# Editing a minibinder against a B-like cyclin

Our target is a B-like cyclin from the fabids, possibly just one domain of the protein.

Target sequence: MIYTAIDNFYLTDEELKNSPSRKDGIDEATETILRIYGCDLIQESGILLRLPQAVMATGQVLFHRFYCKKSFARFNVKKVAASCVWLASKLEESPRKARQVLVVFHRMECRRENLPIEHLEVGSQKYHDLKTDLSRTERHILKEMGFVCHVEHPHKFISNYLATLETPPELRQEAWNLANDSLFS

Starting binder: SREYSDKEIVRILAAIVPRARAGMLSDEQLKRAIRLVERLLRRVKDPQVRDLVRFALRLLRREWERRQ

Predicted complex (target, then binder):
Amino acid sequence: MIYTAIDNFYLTDEELKNSPSRKDGIDEATETILRIYGCDLIQESGILLRLPQAVMATGQVLFHRFYCKKSFARFNVKKVAASCVWLASKLEESPRKARQVLVVFHRMECRRENLPIEHLEVGSQKYHDLKTDLSRTERHILKEMGFVCHVEHPHKFISNYLATLETPPELRQEAWNLANDSLFS
Amino acid sequence: SREYSDKEIVRILAAIVPRARAGMLSDEQLKRAIRLVERLLRRVKDPQVRDLVRFALRLLRREWERRQ
Repeated sequence: MIYTAIDNFYLTDEELKNSPSRKDGIDEATETILRIYGCDLIQESGILLRLPQAVMATGQVLFHRFYCKKSFARFNVKKVAASCVWLASKLEESPRKARQVLVVFHRMECRRENLPIEHLEVGSQKYHDLKTDLSRTERHILKEMGFVCHVEHPHKFISNYLATLETPPELRQEAWNLANDSLFS
Repeated sequence: SREYSDKEIVRILAAIVPRARAGMLSDEQLKRAIRLVERLLRRVKDPQVRDLVRFALRLLRREWERRQ
């Protein structure tokens, strides 16, 4: 019984190769970098929200599991990352308000686009739309998790998953040869 | 002077970013990777791919600054 809940979070190589994203034509390289990007969004936002590392780790587990069931082509990585952070904060009993999450992600977006930092006004239509998106995406995440709210040993699961994701040597060698040609041209 | 499609750009990022995160790039490789990603940023067309290029550049620059 001890290993059953933990085993539900592990991804096999076969599950990675047959993901919904692959069926939508997103190749392994794209999925790899999108998963790394999403995890970075969760970590950066968690630091800015002053969340414990356990919350960020739980959010990253939720993120990876969601995209085992749903496609990066159909669910925006930035929106899913925000809902993963928000849900994880509630699951780990360190809740943040939807407003706090949305404001942090908005500031991260402005910074990354080299745009002037604009305040996200709580009463604006833009804010309302973003909050609606956040709640709707969270519902999708909960649905895919079967409303199971336990996440045991999230750091171990994330470590194992990232190691699996970073070890497809044939793809990495081919892409690295292309990058090396570009680096030394 | 080679031009890269957005799909090729993503493949380059997928090779560079994991190696940079693992500390596997030499100082010379890291410096050249930063220059390459800066060129890719000026050429990328798709806004979603541009997000990934900007992410990679930030990651590489942070690693370079840590080594200084």

The 68-residue binder rests mainly on its first and third helices. Helix 1 touches target A29, T30, I33 and I36, along with a second patch around W176. Helix 3 lies against target I33, L34 and Y37 and forms salt bridges to E44, K78 and E113.

All structures and binding outcomes here are computed, not measured. Each design is compared with the parent sequence, the best one so far.

## R19K/R58Y

Binder R19 lies against target W176, while R58 pairs with target E44 near the positive R111 and R112. What do lysine and tyrosine do in their places?

Predicted affinity is higher, and both edits carry forward. K19 still touches W176, and Y58 hydrogen-bonds to E44 and rests on R112. Binder R62 also gains a salt bridge to E44. Neither edit can be credited separately.

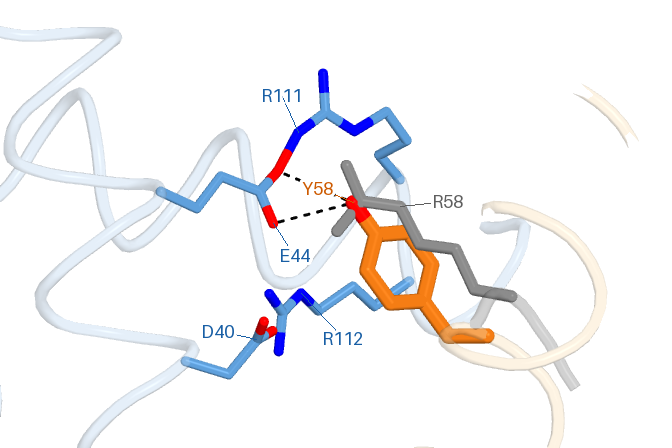
R58Y beside target E44, R111 and R112, with the old side chain gray, the new one orange and target residues blue. Throughout, dashed lines are the polar contacts of just the one model drawn; only those that persist from model to model count as bonds in the text.

## L52V

In helix 3, binder L52 nestles against target I33 and L34. How does the shorter valine compare?

It lowers predicted affinity, so leucine stays. V52 reaches the same residues, but the binder shifts and its A15 loses target A175 and W176. Leucine's length may help hold the binder against both patches.

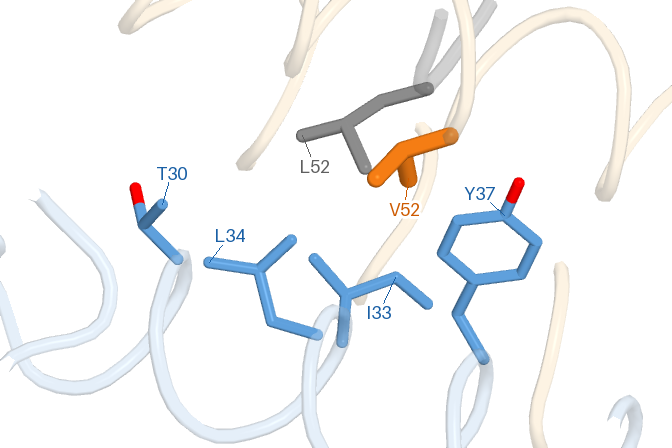
L52V with target I33, L34 and Y37.

## A14L

Binder A14, in helix 1, only grazes target A29, I33 and T167. What happens with a larger hydrophobic residue?

Predicted affinity rises, and L14 joins the parent sequence. It contacts target A29, T32, I33, T167 and L171, probably filling a largely nonpolar hollow that alanine leaves open.

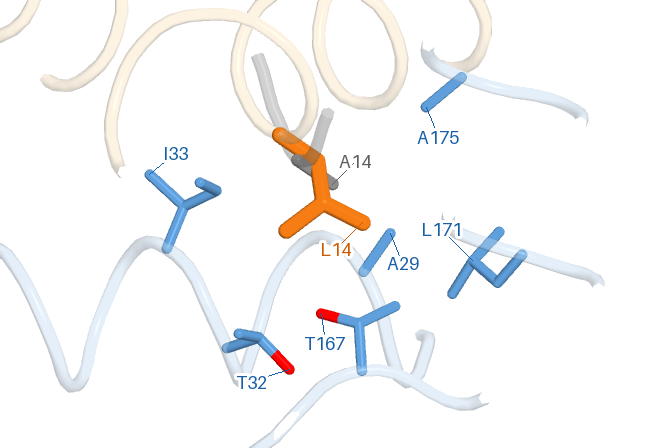
A14L among target A29, T32, I33, T167 and L171.

## F55M

Binder F55 sets its ring against target I36, Y37 and D40. Can methionine do that job?

Predicted affinity is far lower, and the edit is dropped. M55 keeps Y37 but trades I36 and D40 for L34, while binder D51 loses its salt bridge to target K78. A flexible chain seems a poor substitute for a broad, rigid ring here.

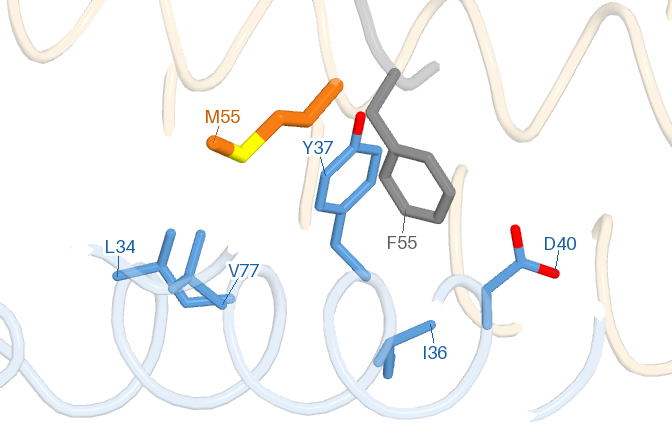
F55M near target L34, I36, Y37 and D40.

## Y4E/L14A/L52F

Binder Y4, in the opening loop, touches target L178. L14 occupies the hollow by target I33, and L52 meets I33, L34 and Y37. What follows from making them acidic, smaller and bulkier, respectively?

This design has much lower predicted affinity and is set aside. It has no reliable placement on the target. Giving up L14 likely contributes, though the other edits may matter too.

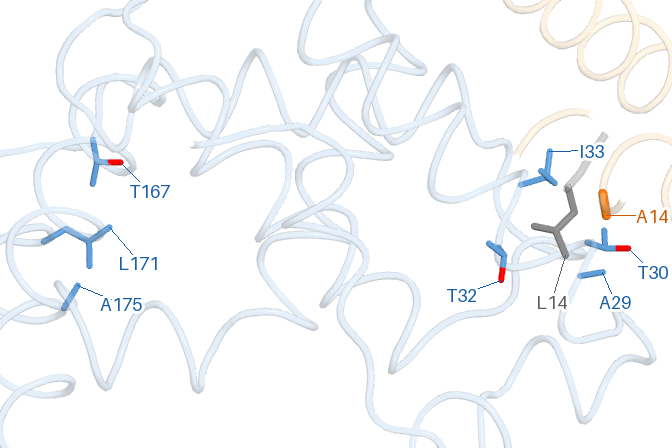
L14A with target A29, T32, I33 and L171.

## P18I

Binder P18 sits in helix 1 and just brushes target I36. Does isoleucine change things?

Predicted affinity is about the same, so proline remains. I18 only skims target T167. Binder V17 gains contact with target I36 while L14 loses T167 and L171, changes that may offset each other.

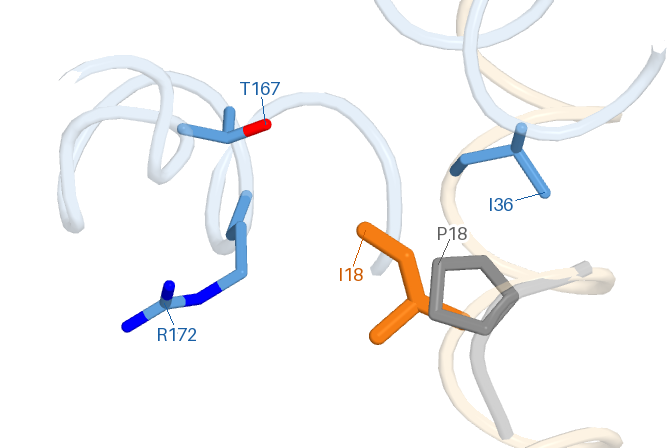
P18I near target I36, T167 and R172.

## Y58R

Binder Y58 hydrogen-bonds to target E44 and leans on R112. What if the original arginine returns?

There is little change in predicted affinity, and the parent sequence keeps tyrosine. R58 lies against target R111 despite their like charges, without the E44 bond. The contacts don't explain this tolerance, which cautions against crediting Y58 for the earlier gain.

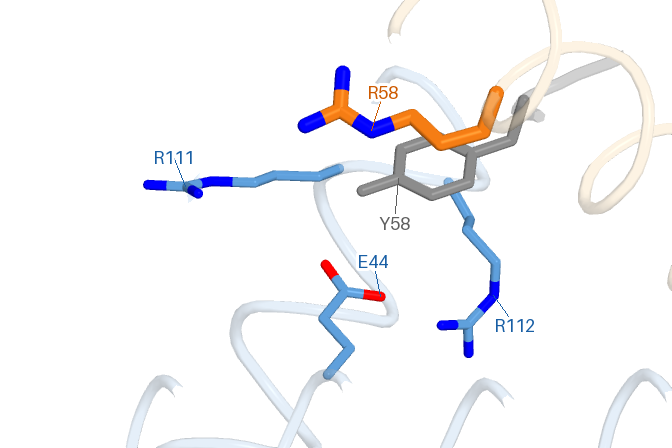
Y58R beside target E44, R111 and R112.

## V10Q/L14E/L59K

Binder V10 covers target A29 and T30, L14 sits close by, and L59 in helix 3 scarcely reaches target D40. How do polar replacements fare?

Predicted affinity falls steeply, and none is kept. No dependable binding arrangement emerges. Burying a charge in the nonpolar hollow at position 14 is a plausible cause, but it isn't tested alone.

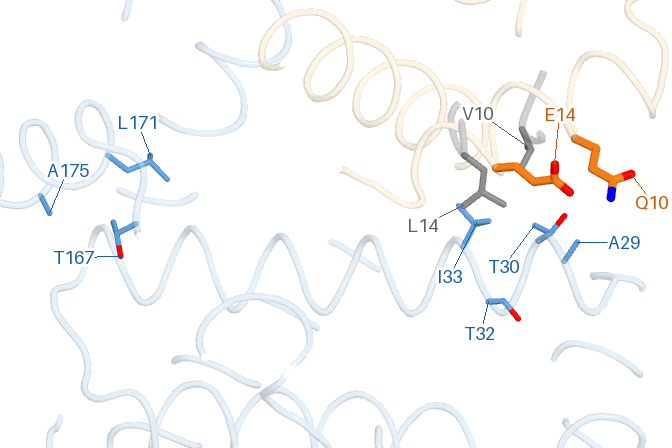
L14E and V10Q with target A29, T30, I33 and L171.

## E8F/Q48L/F55M

Binder E8 touches target L178, Q48 contacts target L34 and hydrogen-bonds to the F72 backbone, and F55 spans I36, Y37 and D40. What does this hydrophobic trio of replacements bring?

The result is lower predicted affinity, leaving the parent sequence unchanged. F8 finds no consistent contact, L48 keeps L34 but lacks the hydrogen bond, and M55 meets I33 and Y37. Losing the ring at 55 probably contributes, as it does alone.

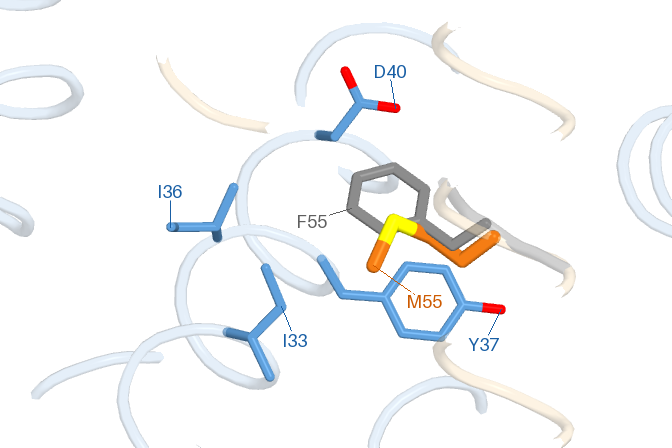
F55M with target I33, I36, Y37 and D40.

## L36F/L59Y

Binder L36, in helix 2, now has no regular target contact, and L59 only grazes target D40. What do aromatic rings do here?

Predicted affinity goes down, so both leucines stay. F36 reaches target S182 and Y59 still only grazes D40, while binder L14 loses target T167 and L171. The added bulk may unsettle helix 1.

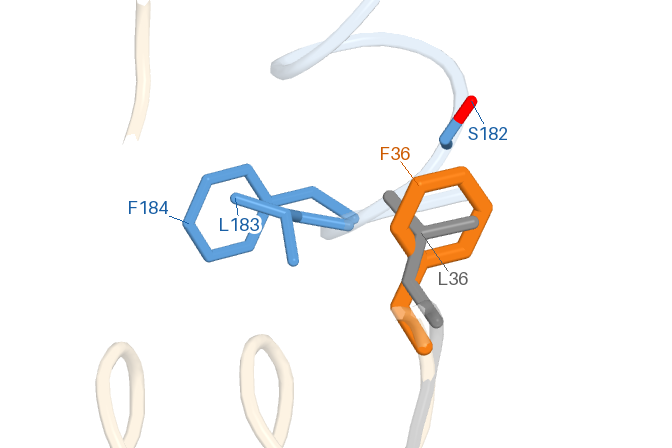
L36F near target S182, L183 and F184.

## D51E/Y58H/W64Y

Binder D51 forms a salt bridge with target K78, Y58 engages target E44 and R112, and W64 has no steady partner on the target. How do these fairly conservative edits play out?

Together they give higher predicted affinity and enter the parent sequence. E51 keeps the salt bridge, packs against K78 and Y37, and hydrogen-bonds to Y37. H58 preserves the E44 bond and R112 contact, and Y64 stays out of the interface. Glutamate's longer reach is an appealing explanation, though no design isolates it.

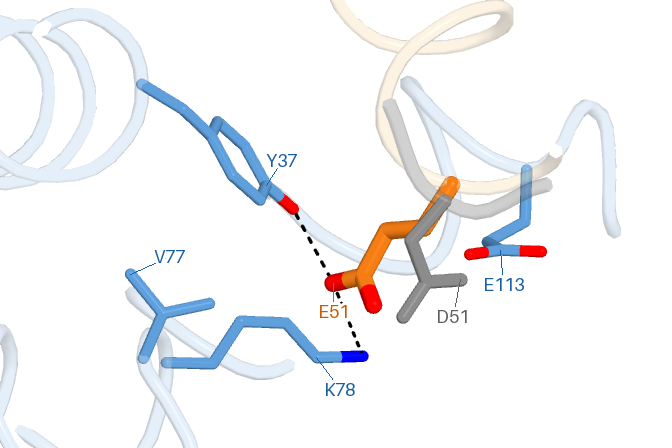
D51E with target Y37, V77, K78 and E113.

## R2H/F55L

Binder R2, in the opening loop, makes no lasting target contact, whereas F55 covers target I36, Y37 and D40. Can histidine and leucine stand in?

Predicted affinity is much lower, and neither edit is retained. The binder cannot be placed with confidence. Given the methionine result, the missing ring is the likelier cause.

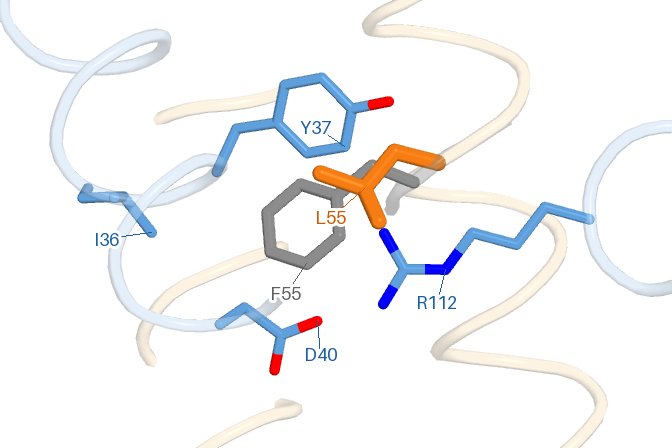
F55L beside target I36, Y37 and D40.

## A33E/Q48P/E51A

Binder A33, in helix 2, is off the interface, Q48 now only brushes target residues such as L34 and F72, and E51 holds target Y37 and K78. What comes of changing all three?

A large drop in predicted affinity leaves the parent sequence in place. None of the new residues holds a target contact, the binder moves, and its H58 loses the bond to target E44. Removing the acid at 51 could be responsible, as could proline disturbing helix 3.

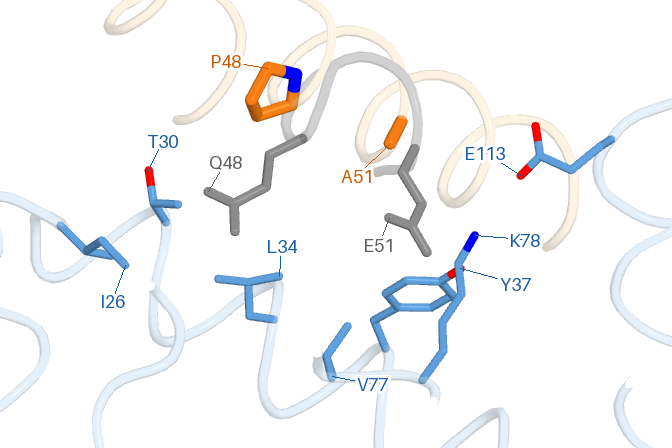
E51A and Q48P with target L34, Y37 and K78.

## R32F/E51Y/R62K

Binder R32, in helix 2, has no steady target contact. E51 bonds to target Y37 and K78, and R62 forms salt bridges with target D40 and E44. How do two rings and a lysine fare?

This design is far lower in predicted affinity and is discarded. Its position on the target is uncertain. Tyrosine cannot form a salt bridge with K78, which may matter, but the edits' effects can't be separated.

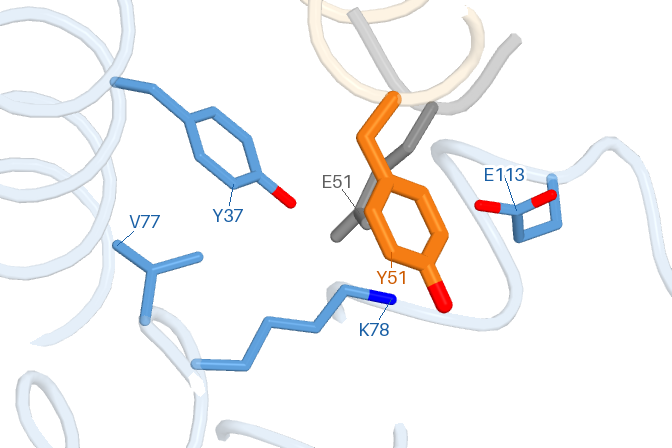
E51Y near target Y37, K78 and E113.

## R2E

Binder R2 has no consistent contact with the target. What does reversing its charge do?

Predicted affinity stays essentially level, and arginine is retained. E2 only skims target S182 and S185, suggesting that this position contributes little.

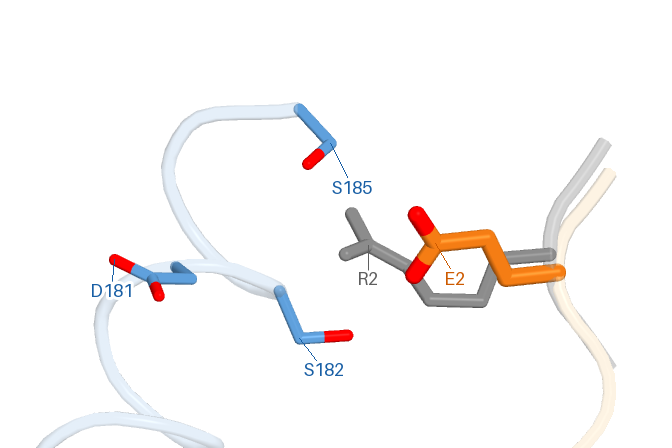
R2E near target D181, S182 and S185.

## The best design

The best design comes from the D51E/Y58H/W64Y step and carries A14L/R19K/D51E/R58H/W64Y relative to the start. Its predicted affinity is far higher than the starting binder's, and its interface is modelled with confidence.

Final binder: SREYSDKEIVRILLAIVPKARAGMLSDEQLKRAIRLVERLLRRVKDPQVRELVRFALHLLRREYERRQ

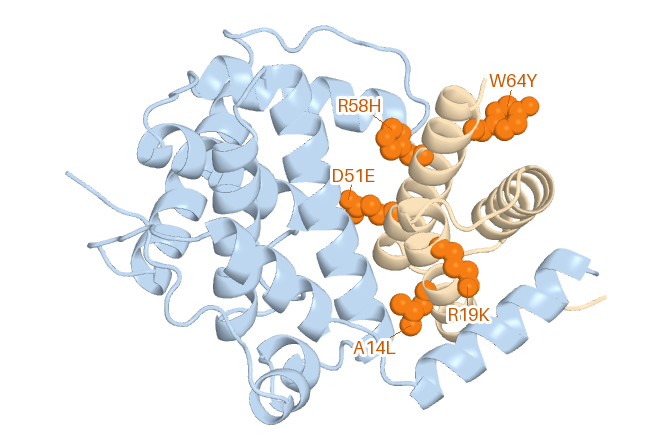
The final complex, with the target pale blue, the binder pale orange and side chains that differ from the start as orange spheres.

## What this target wants

The predictions favor a hydrophobic core around target I33, I36 and Y37. The clearest evidence comes from single edits to the binder: leucine over alanine at 14, leucine over valine at 52, and phenylalanine over methionine at 55. Binder V10 extends this core, while R11, A15 and K19 cover the target helix around A175 and W176.

Around the core, the favored designs place an acid at binder position 51, with glutamate reaching both target Y37 and K78. Binder R54 pairs with target E113, and R62 with D40 and E44. Position 58 is more forgiving: histidine and tyrosine both bond to target E44, yet arginine does about as well as tyrosine. Positions 2 and 18 also tolerate their single edits.

The predictions argue against shrinking the core residues or removing the ring at 55. More tentatively, since the evidence comes from combined edits, they disfavor a charge at 14, loss of the acid at 51, and aromatic bulk at 36 and 59.